User: The target is a bacterial DUF35 domain-containing protein.

Target sequence: MSNAKAELKPDREYFPASRPWKEENGEVRLIGMRCAVCGTHAFPAKDICHECGDEKGVEPALLSPTGTLYSFSEVHAKMKGFPSPYVVGYVDLENNVRVFGQVEHTAAELKVDEPVRIVLGPVKSNADGVPVISYKFRKR

Starting nanobody, numbered sequentially: EVQLQASGGGLVQAGGSLRLSCAASRSISSFVIMGWYRQAPGKQRELVASIILRKLPEYPDSVKGRFAISRDNAENTVYLQMNSLKPEDTAVYYCNTLDSDMNEFWGQGTQVTVSS

Computed backbone of the complex, before any changes:
Amino acid sequence: MSNAKAELKPDREYFPASRPWKEENGEVRLIGMRCAVCGTHAFPAKDICHECGDEKGVEPALLSPTGTLYSFSEVHAKMKGFPSPYVVGYVDLENNVRVFGQVEHTAAELKVDEPVRIVLGPVKSNADGVPVISYKFRKR
Amino acid sequence: EVQLQASGGGLVQAGGSLRLSCAASRSISSFVIMGWYRQAPGKQRELVASIILRKLPEYPDSVKGRFAISRDNAENTVYLQMNSLKPEDTAVYYCNTLDSDMNEFWGQGTQVTVSS
Repeated sequence: MSNAKAELKPDREYFPASRPWKEENGEVRLIGMRCAVCGTHAFPAKDICHECGDEKGVEPALLSPTGTLYSFSEVHAKMKGFPSPYVVGYVDLENNVRVFGQVEHTAAELKVDEPVRIVLGPVKSNADGVPVISYKFRKR
Repeated sequence: EVQLQASGGGLVQAGGSLRLSCAASRSISSFVIMGWYRQAPGKQRELVASIILRKLPEYPDSVKGRFAISRDNAENTVYLQMNSLKPEDTAVYYCNTLDSDMNEFWGQGTQVTVSS
């Protein structure tokens, strides 16, 4: 018998593995960027400011933990490891940053302009059935 | 499509140093987070160093002060300088990148073995 039992199966995986968020005191905040030249924000972070083109003033920034649901829809397409259906949406964070991600709840439970907060939770399962954790949006 | 080649591992005595390299198949200026992870036998893969937007290196307490991540855009390479190595640092080390579109790429592992 081989030494296969030496590998541990984790009870969770993270996507992205780099975890572009900070978890502190029960609060989750995304790590995006802020341009020190023009003050614009973005998520995902970018090496060059999309508004003014500056590179040197682009720096990591913690984004607002809360925002407003701008739009949402159900995804019915079958994709490896994703539930079907699930809900995605655009959320306007209080930093004037529009972020795309999964939304907890069914579409029937949601309304445009609903206040939401960022949480961590499963967004899919990997090939071993282990939940893959990432940021999501939850009703407040 | 991005290919990452991790290298620089080997056998070293405790207290020694190694520098790992992660060479990318395209310009690393398009990557916004780069990191090094390790996995020891029987353990889960863990972060050992990351850097965000060339400016924000992060390390777990177990390696802080001993490891340093850096990047060289001219060589399209990310480095991990590992100093004051301990037997507990023995693992396969992997590099990982995230681009601005949330695409994630992994390199093949390089073995680091630290003897007492």

Structures and outcomes alike, including whether binding rises, falls or holds, are computed rather than measured.

In the model, does L56A+L98M+M102V tighten or loosen the complex?

Model: It loosens the modelled complex greatly. In the starting binder, CDR2's Leu56 rests on target Pro60, while CDR3's Leu98 and Met102 share target Pro16, with Met102 also reaching Pro44. The variant has no reliable pose, so the responsible substitution is unclear.

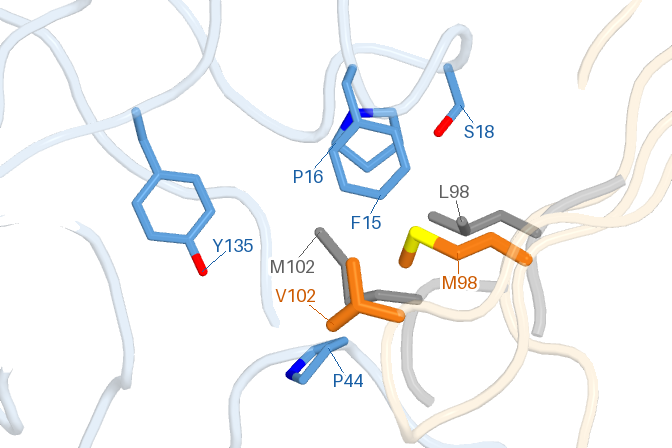
L98M and M102V near target Phe15, Pro16 and Pro44, with old side chains gray, new ones orange and target residues blue. Dashes in these pictures mark polar contacts in a single prediction; only those that persist from model to model count as bonds in the text.

User: Does L98I+E104T make a better or a worse binder?

Model: A far worse one, by prediction. In the original CDR3, Glu104 lies against target Phe15 and Pro16 and hydrogen-bonds to the Ala17 backbone. Shorter threonine may not reach, and isoleucine may fit Pro16 differently from leucine, but without a dependable pose these remain guesses.

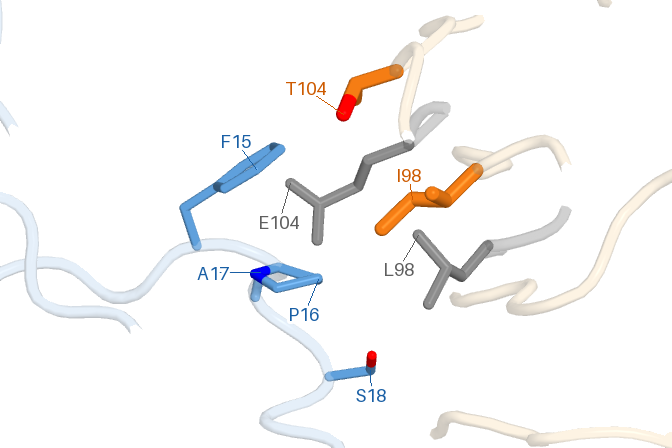
L98I and E104T beside target Phe15, Pro16 and Ala17.

User: Good or bad for binding: M102V alone?

Model: Bad, the prediction says. Valine keeps target Pro44 and picks up Phe15, but loses Pro16. This hydrophobic patch probably favors a side chain with more reach, and the starting design remains the current lead.

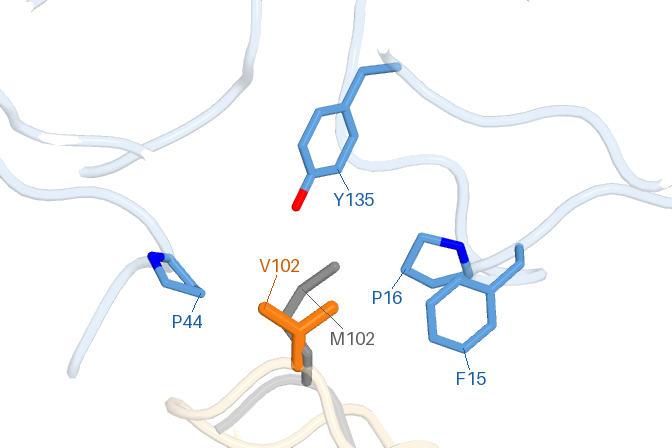
M102V among target Phe15, Pro16, Pro44 and Tyr135.

User: I need a binder at least as good as the current lead. Does L56K clear that bar?

Model: Yes, it is predicted to surpass it, and it becomes the current lead. Lys56 makes no lasting target contact. The binder's neighboring Lys55 takes over Leu56's packing on target Pro60, giving up a hydrogen bond to the Val58 backbone. These contacts do not readily explain the gain.

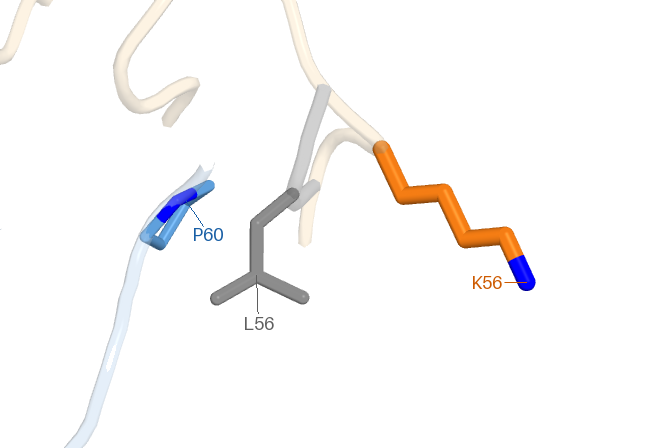
L56K near target Pro60.

User: Is the interaction likely to be reinforced by V32F+L53V+K56L?

Model: Yes, it is predicted to be reinforced, and all three carry forward. In CDR1, Val32 touched target Ala45 and Lys46, whereas Phe32 spreads across Phe43, Pro44 and Ala45, a good surface for an aromatic ring. In CDR2, Val53 gives up target Ala45 and Glu59 but adds Val58, while the restored Leu56 makes no stable contact.

Elsewhere, binder Arg54 gains a salt bridge to target Glu55, and framework Arg71 and Asn73 engage target Asp47. The ring is a plausible contributor, though this step cannot apportion credit.

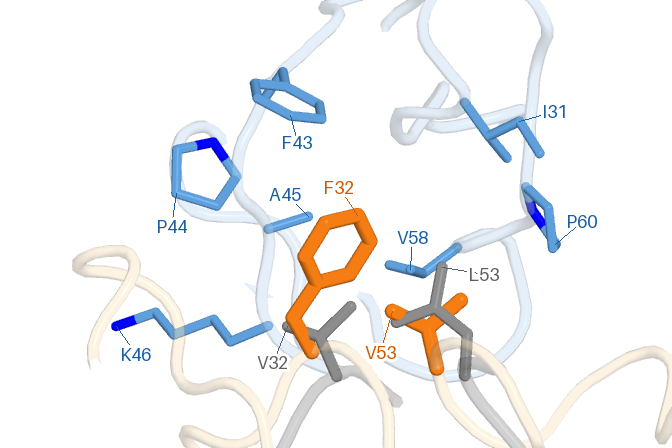
V32F and L53V with target Phe43, Pro44, Ala45, Val58 and Pro60.

User: Does S30E reduce the binder's affinity?

Model: No, predicted affinity seems steady, and the substitution is not kept. CDR1's Ser30 only grazes target Ala45 and Lys46. Glutamate merely brushes Lys46, forming no salt bridge despite the opposite charge, and binder Val53 loses its contact with that lysine.

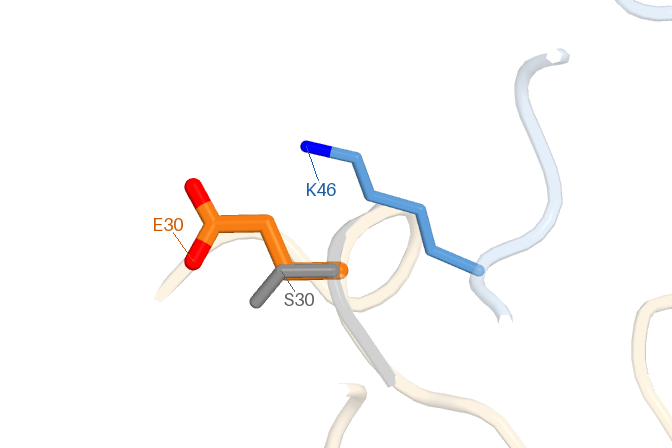
S30E near target Lys46.

User: Does S29R+L98Y+S100D tighten or loosen the modelled complex?

Model: It loosens it considerably in the model. CDR1's Arg29 pairs with target Glu55, replacing serine's backbone hydrogen bond to Asp47. In CDR3, Asp100 pairs with target Lys46, and Tyr98 adds Phe15 and the Ala17 backbone to its Pro16 contact.

However, binder Glu104 loses its packing on Phe15 and Pro16, and Ile52 shifts from target Pro60 to Ile31. Bulky tyrosine may crowd out Glu104, though its effect is not isolated.

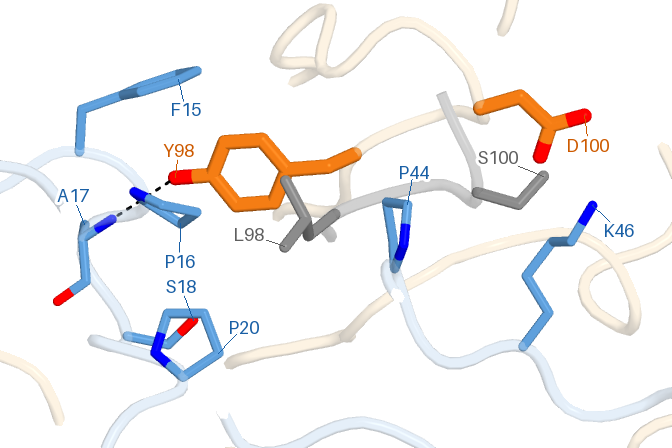
L98Y and S100D with target Phe15, Pro16, Ala17 and Lys46.

User: Would R54V+L98I+S100D give a better or a worse binder?

Model: A much worse one, as predicted. CDR2's Arg54 forms salt bridges with target Asp47 and Glu55; uncharged valine cannot, and lies against Glu59 and Pro60 instead. Ile98 adds target Phe15 and Asp100 again pairs with Lys46, but binder Ile33, Tyr37 and Ile52 each lose a contact. Such scattered losses suggest that the whole binder sits differently.

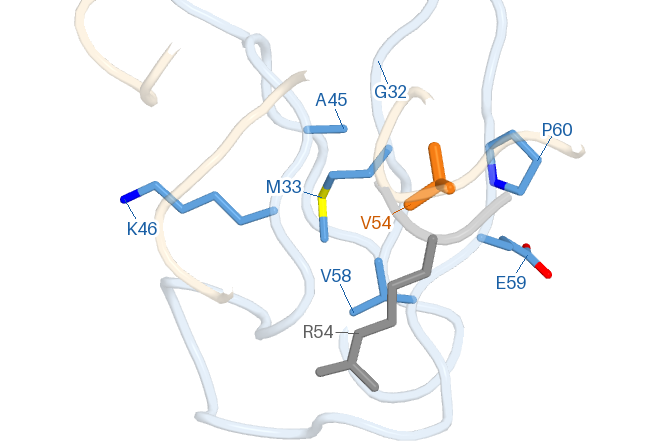
R54V near target Val58, Glu59 and Pro60, with the old binder laid onto the new pose.

User: Is F31L+V53N good or bad for binding?

Model: Very bad, computationally. Binder position 31 hardly meets the target with either residue. Val53, though, contacts target Lys46, Asp47, Val58 and Pro60, and asparagine retains only Pro60, while binder Arg54 lets go of Asp47. A polar amide probably suits this partly nonpolar spot poorly, although F31L may also contribute.

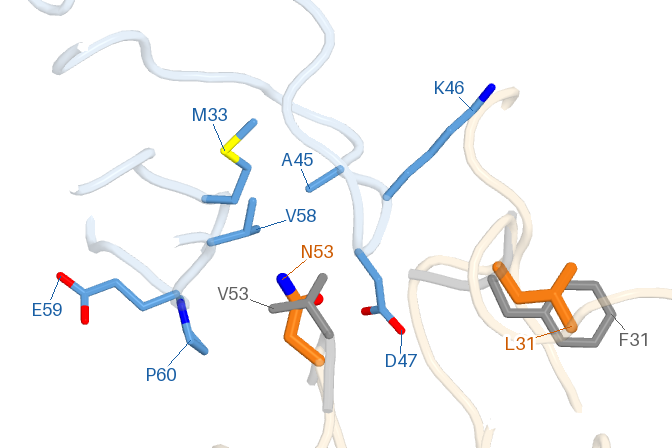
F31L and V53N near target Lys46, Asp47, Val58 and Pro60.

User: Does V53L+M102F at least match the current lead?

Model: Yes, and it is predicted to surpass it, so both substitutions are kept. The restored Leu53 adds target Met33 and Ala45 while leaving Asp47. Phe102 keeps methionine's contacts with target Pro16, Phe43 and Pro44 and adds Phe15 and Tyr135. Both probably cover hydrophobic surface more fully, and a ring is well suited to prolines and other aromatics, but their separate shares are unknown.

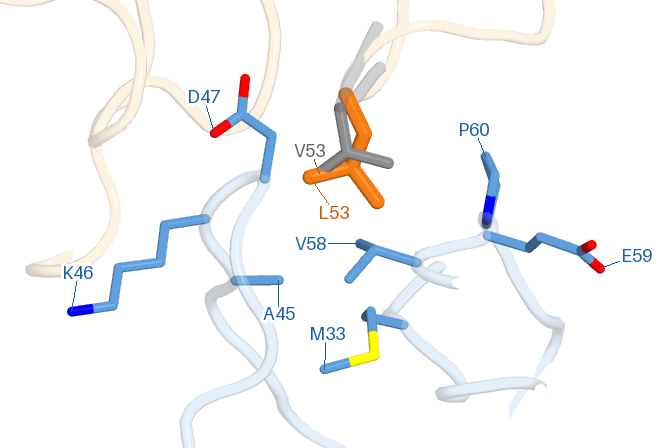
V53L among target Met33, Ala45, Lys46, Val58 and Pro60.

User: Is F32I likely to reinforce the interaction?

Model: No, it is expected to undermine it severely. Isoleucine holds only target Ala45, losing Phe43 and Pro44. Binder Ser29 also loses its bond to target Asp47, and Leu53 slips off Met33 and Lys46; new polar contacts elsewhere do not compensate. This single substitution suggests that hydrophobicity alone is insufficient, and that the ring helps seat both CDR1 and CDR2.

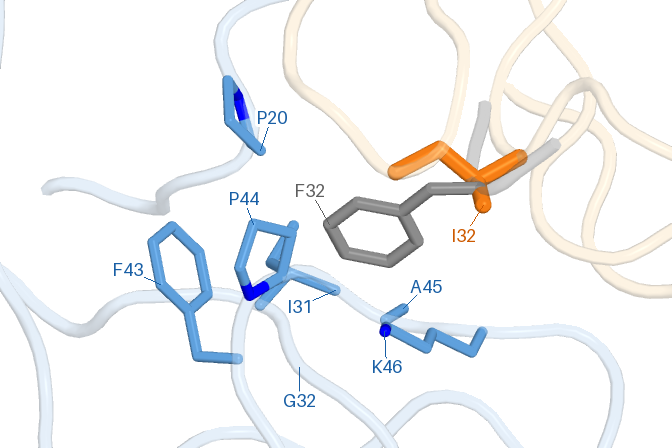
F32I beside target Phe43, Pro44 and Ala45.

User: Does F31L+F32L+R54P reduce affinity?

Model: Yes, predicted affinity drops sharply, and no trustworthy pose emerges. Phe31 had little contact to lose, but the binder gives up the Phe32 ring and the Arg54 charge facing target Asp47 and Glu55. Proline might also distort CDR2. Any of these could be responsible.

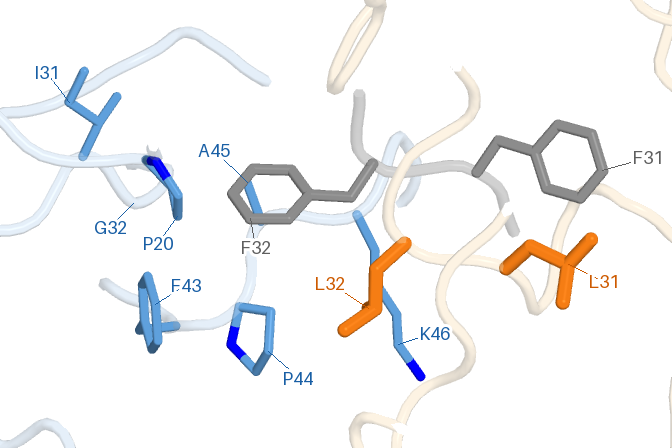
F31L and F32L near target Phe43, Pro44, Ala45 and Lys46.

User: Is the computed complex tighter or looser with S30D+S100T?

Model: The computed complex is looser. Asp30 forms a salt bridge with target Lys46, and Thr100 adds Ala45 to serine's contact with Lys46, but binder Arg54 loses its bridge to target Glu55. An exposed ion pair often gains little over contact with water, although the contacts do not settle the cause.

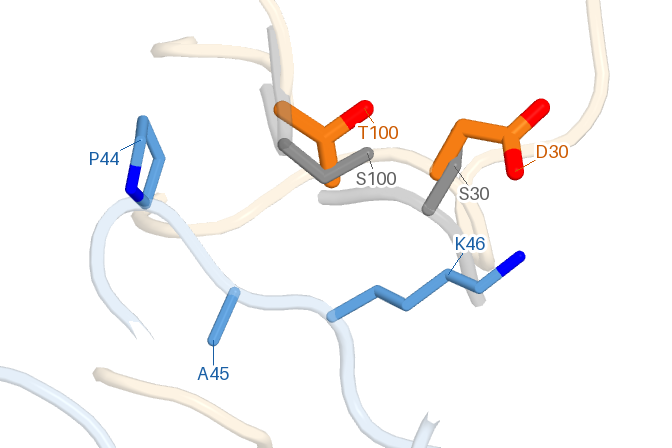
S30D and S100T around target Ala45 and Lys46.

User: Better or worse as a binder: K55S?

Model: Neither; it stays comparable in the prediction and is not adopted. CDR2's Lys55 lies along target Glu59 and Pro60, with a salt bridge to Glu59. Serine keeps only Pro60, so that bridge appears dispensable.

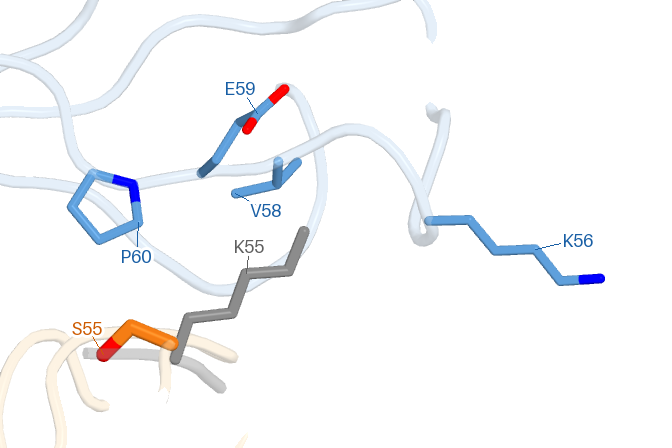
K55S beside target Glu59 and Pro60.

User: Would F32W be good or bad for binding?

Model: Bad, according to the model, though milder than isoleucine there. Tryptophan retains target Phe43, Pro44 and Ala45 and adds Pro20, while binder Leu53 loses Ala45. The larger ring may nudge its neighbors, so phenylalanine seems the closer fit.

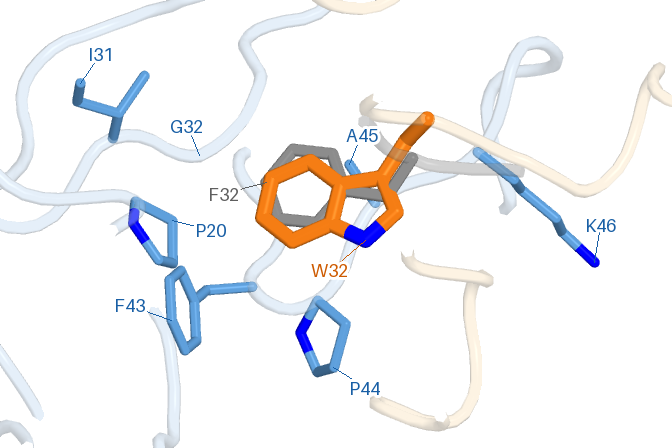
F32W with target Pro20, Phe43, Pro44 and Ala45.

User: With the current lead as the bar, does S29G+R54K clear it?

Model: Yes, it is predicted to match it, without replacing it. Gly29 preserves the hydrogen bond to target Asp47, which runs between backbones and needs no side chain. Lys54 still touches Asp47 but forms a salt bridge only with Glu55, which appears sufficient here.

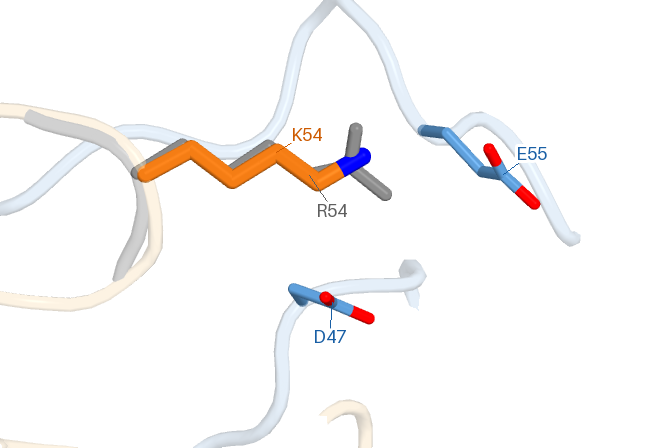
R54K near target Asp47 and Glu55.

User: Is S29R+R54N likely to strengthen the interaction?

Model: No, the prediction leaves it about as is, and the current lead stays. Asn54 has no persistent target contact, so both of arginine's salt bridges vanish. Arg29, however, pairs with target Glu55 while keeping the backbone bond to Asp47, and binder Lys55 bonds to the target's Val58 backbone. A positive charge from CDR1 may be standing in for the one lost from CDR2.

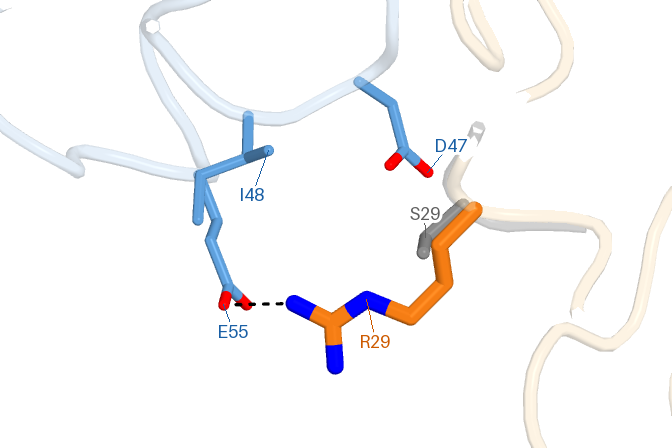
S29R with target Asp47, Ile48 and Glu55.

User: Does N96I+S100R+F102R lower affinity?

Model: Yes, predicted affinity falls steeply, with no credible pose. In the current lead's CDR3, Asn96 just skims target Ala17, Ser100 rests on Lys46, and Phe102 covers the aromatic and proline patch. Arg100 could repel Lys46, and Arg102 would bring charge onto nonpolar surface, but neither explanation is tested alone.

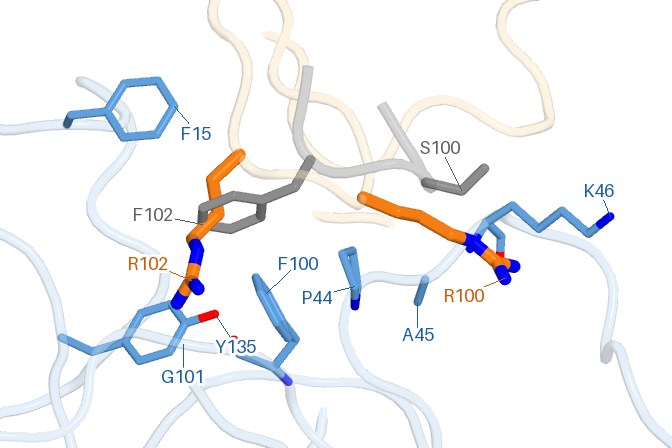
S100R and F102R near target Phe15, Pro44, Lys46 and Tyr135, with the variant laid onto the earlier design's pose.

User: Which design is best overall, and what does this target want?

Model: The best comes from the V53L+M102F step and is predicted to bind far better than the start, with a confidently modelled interface. Since positions 53 and 56 returned to leucine, its only net substitutions are V32F+M102F.

Final sequence: EVQLQASGGGLVQAGGSLRLSCAASRSISSFFIMGWYRQAPGKQRELVASIILRKLPEYPDSVKGRFAISRDNAENTVYLQMNSLKPEDTAVYYCNTLDSDFNEFWGQGTQVTVSS

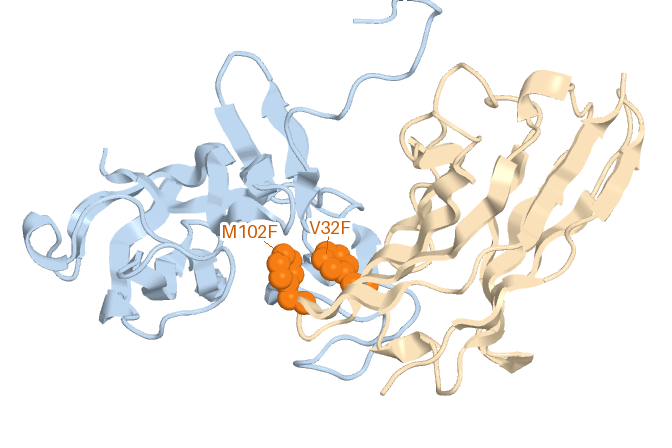
The final complex, with the target pale blue, the binder pale orange and side chains that differ from the start as orange spheres.

The predictions favor two binder phenylalanines on adjoining nonpolar surfaces: Phe32 on target Phe43, Pro44 and Ala45, and Phe102 on Phe15, Pro16, Phe43, Pro44 and Tyr135. They also favor an aliphatic residue at binder position 53, against target Val58 and Pro60, and appear to favor a positive charge near target Asp47 and Glu55, supplied from position 54 or perhaps 29.

Binder Leu98 and Glu104 seem worth keeping against the target's Phe15 to Ala17 stretch, though they were only changed in combinations. Framework Tyr37 and Trp106 also meet Ala17 but were never varied. Binder positions 55 and 56 look more tolerant.

The predictions disfavor isoleucine or tryptophan at 32, valine at 102 and, less certainly, a polar residue at 53 or arginine at 102. Acidic residues placed near target Lys46 bring no predicted gain in any variant tried, even when a salt bridge forms.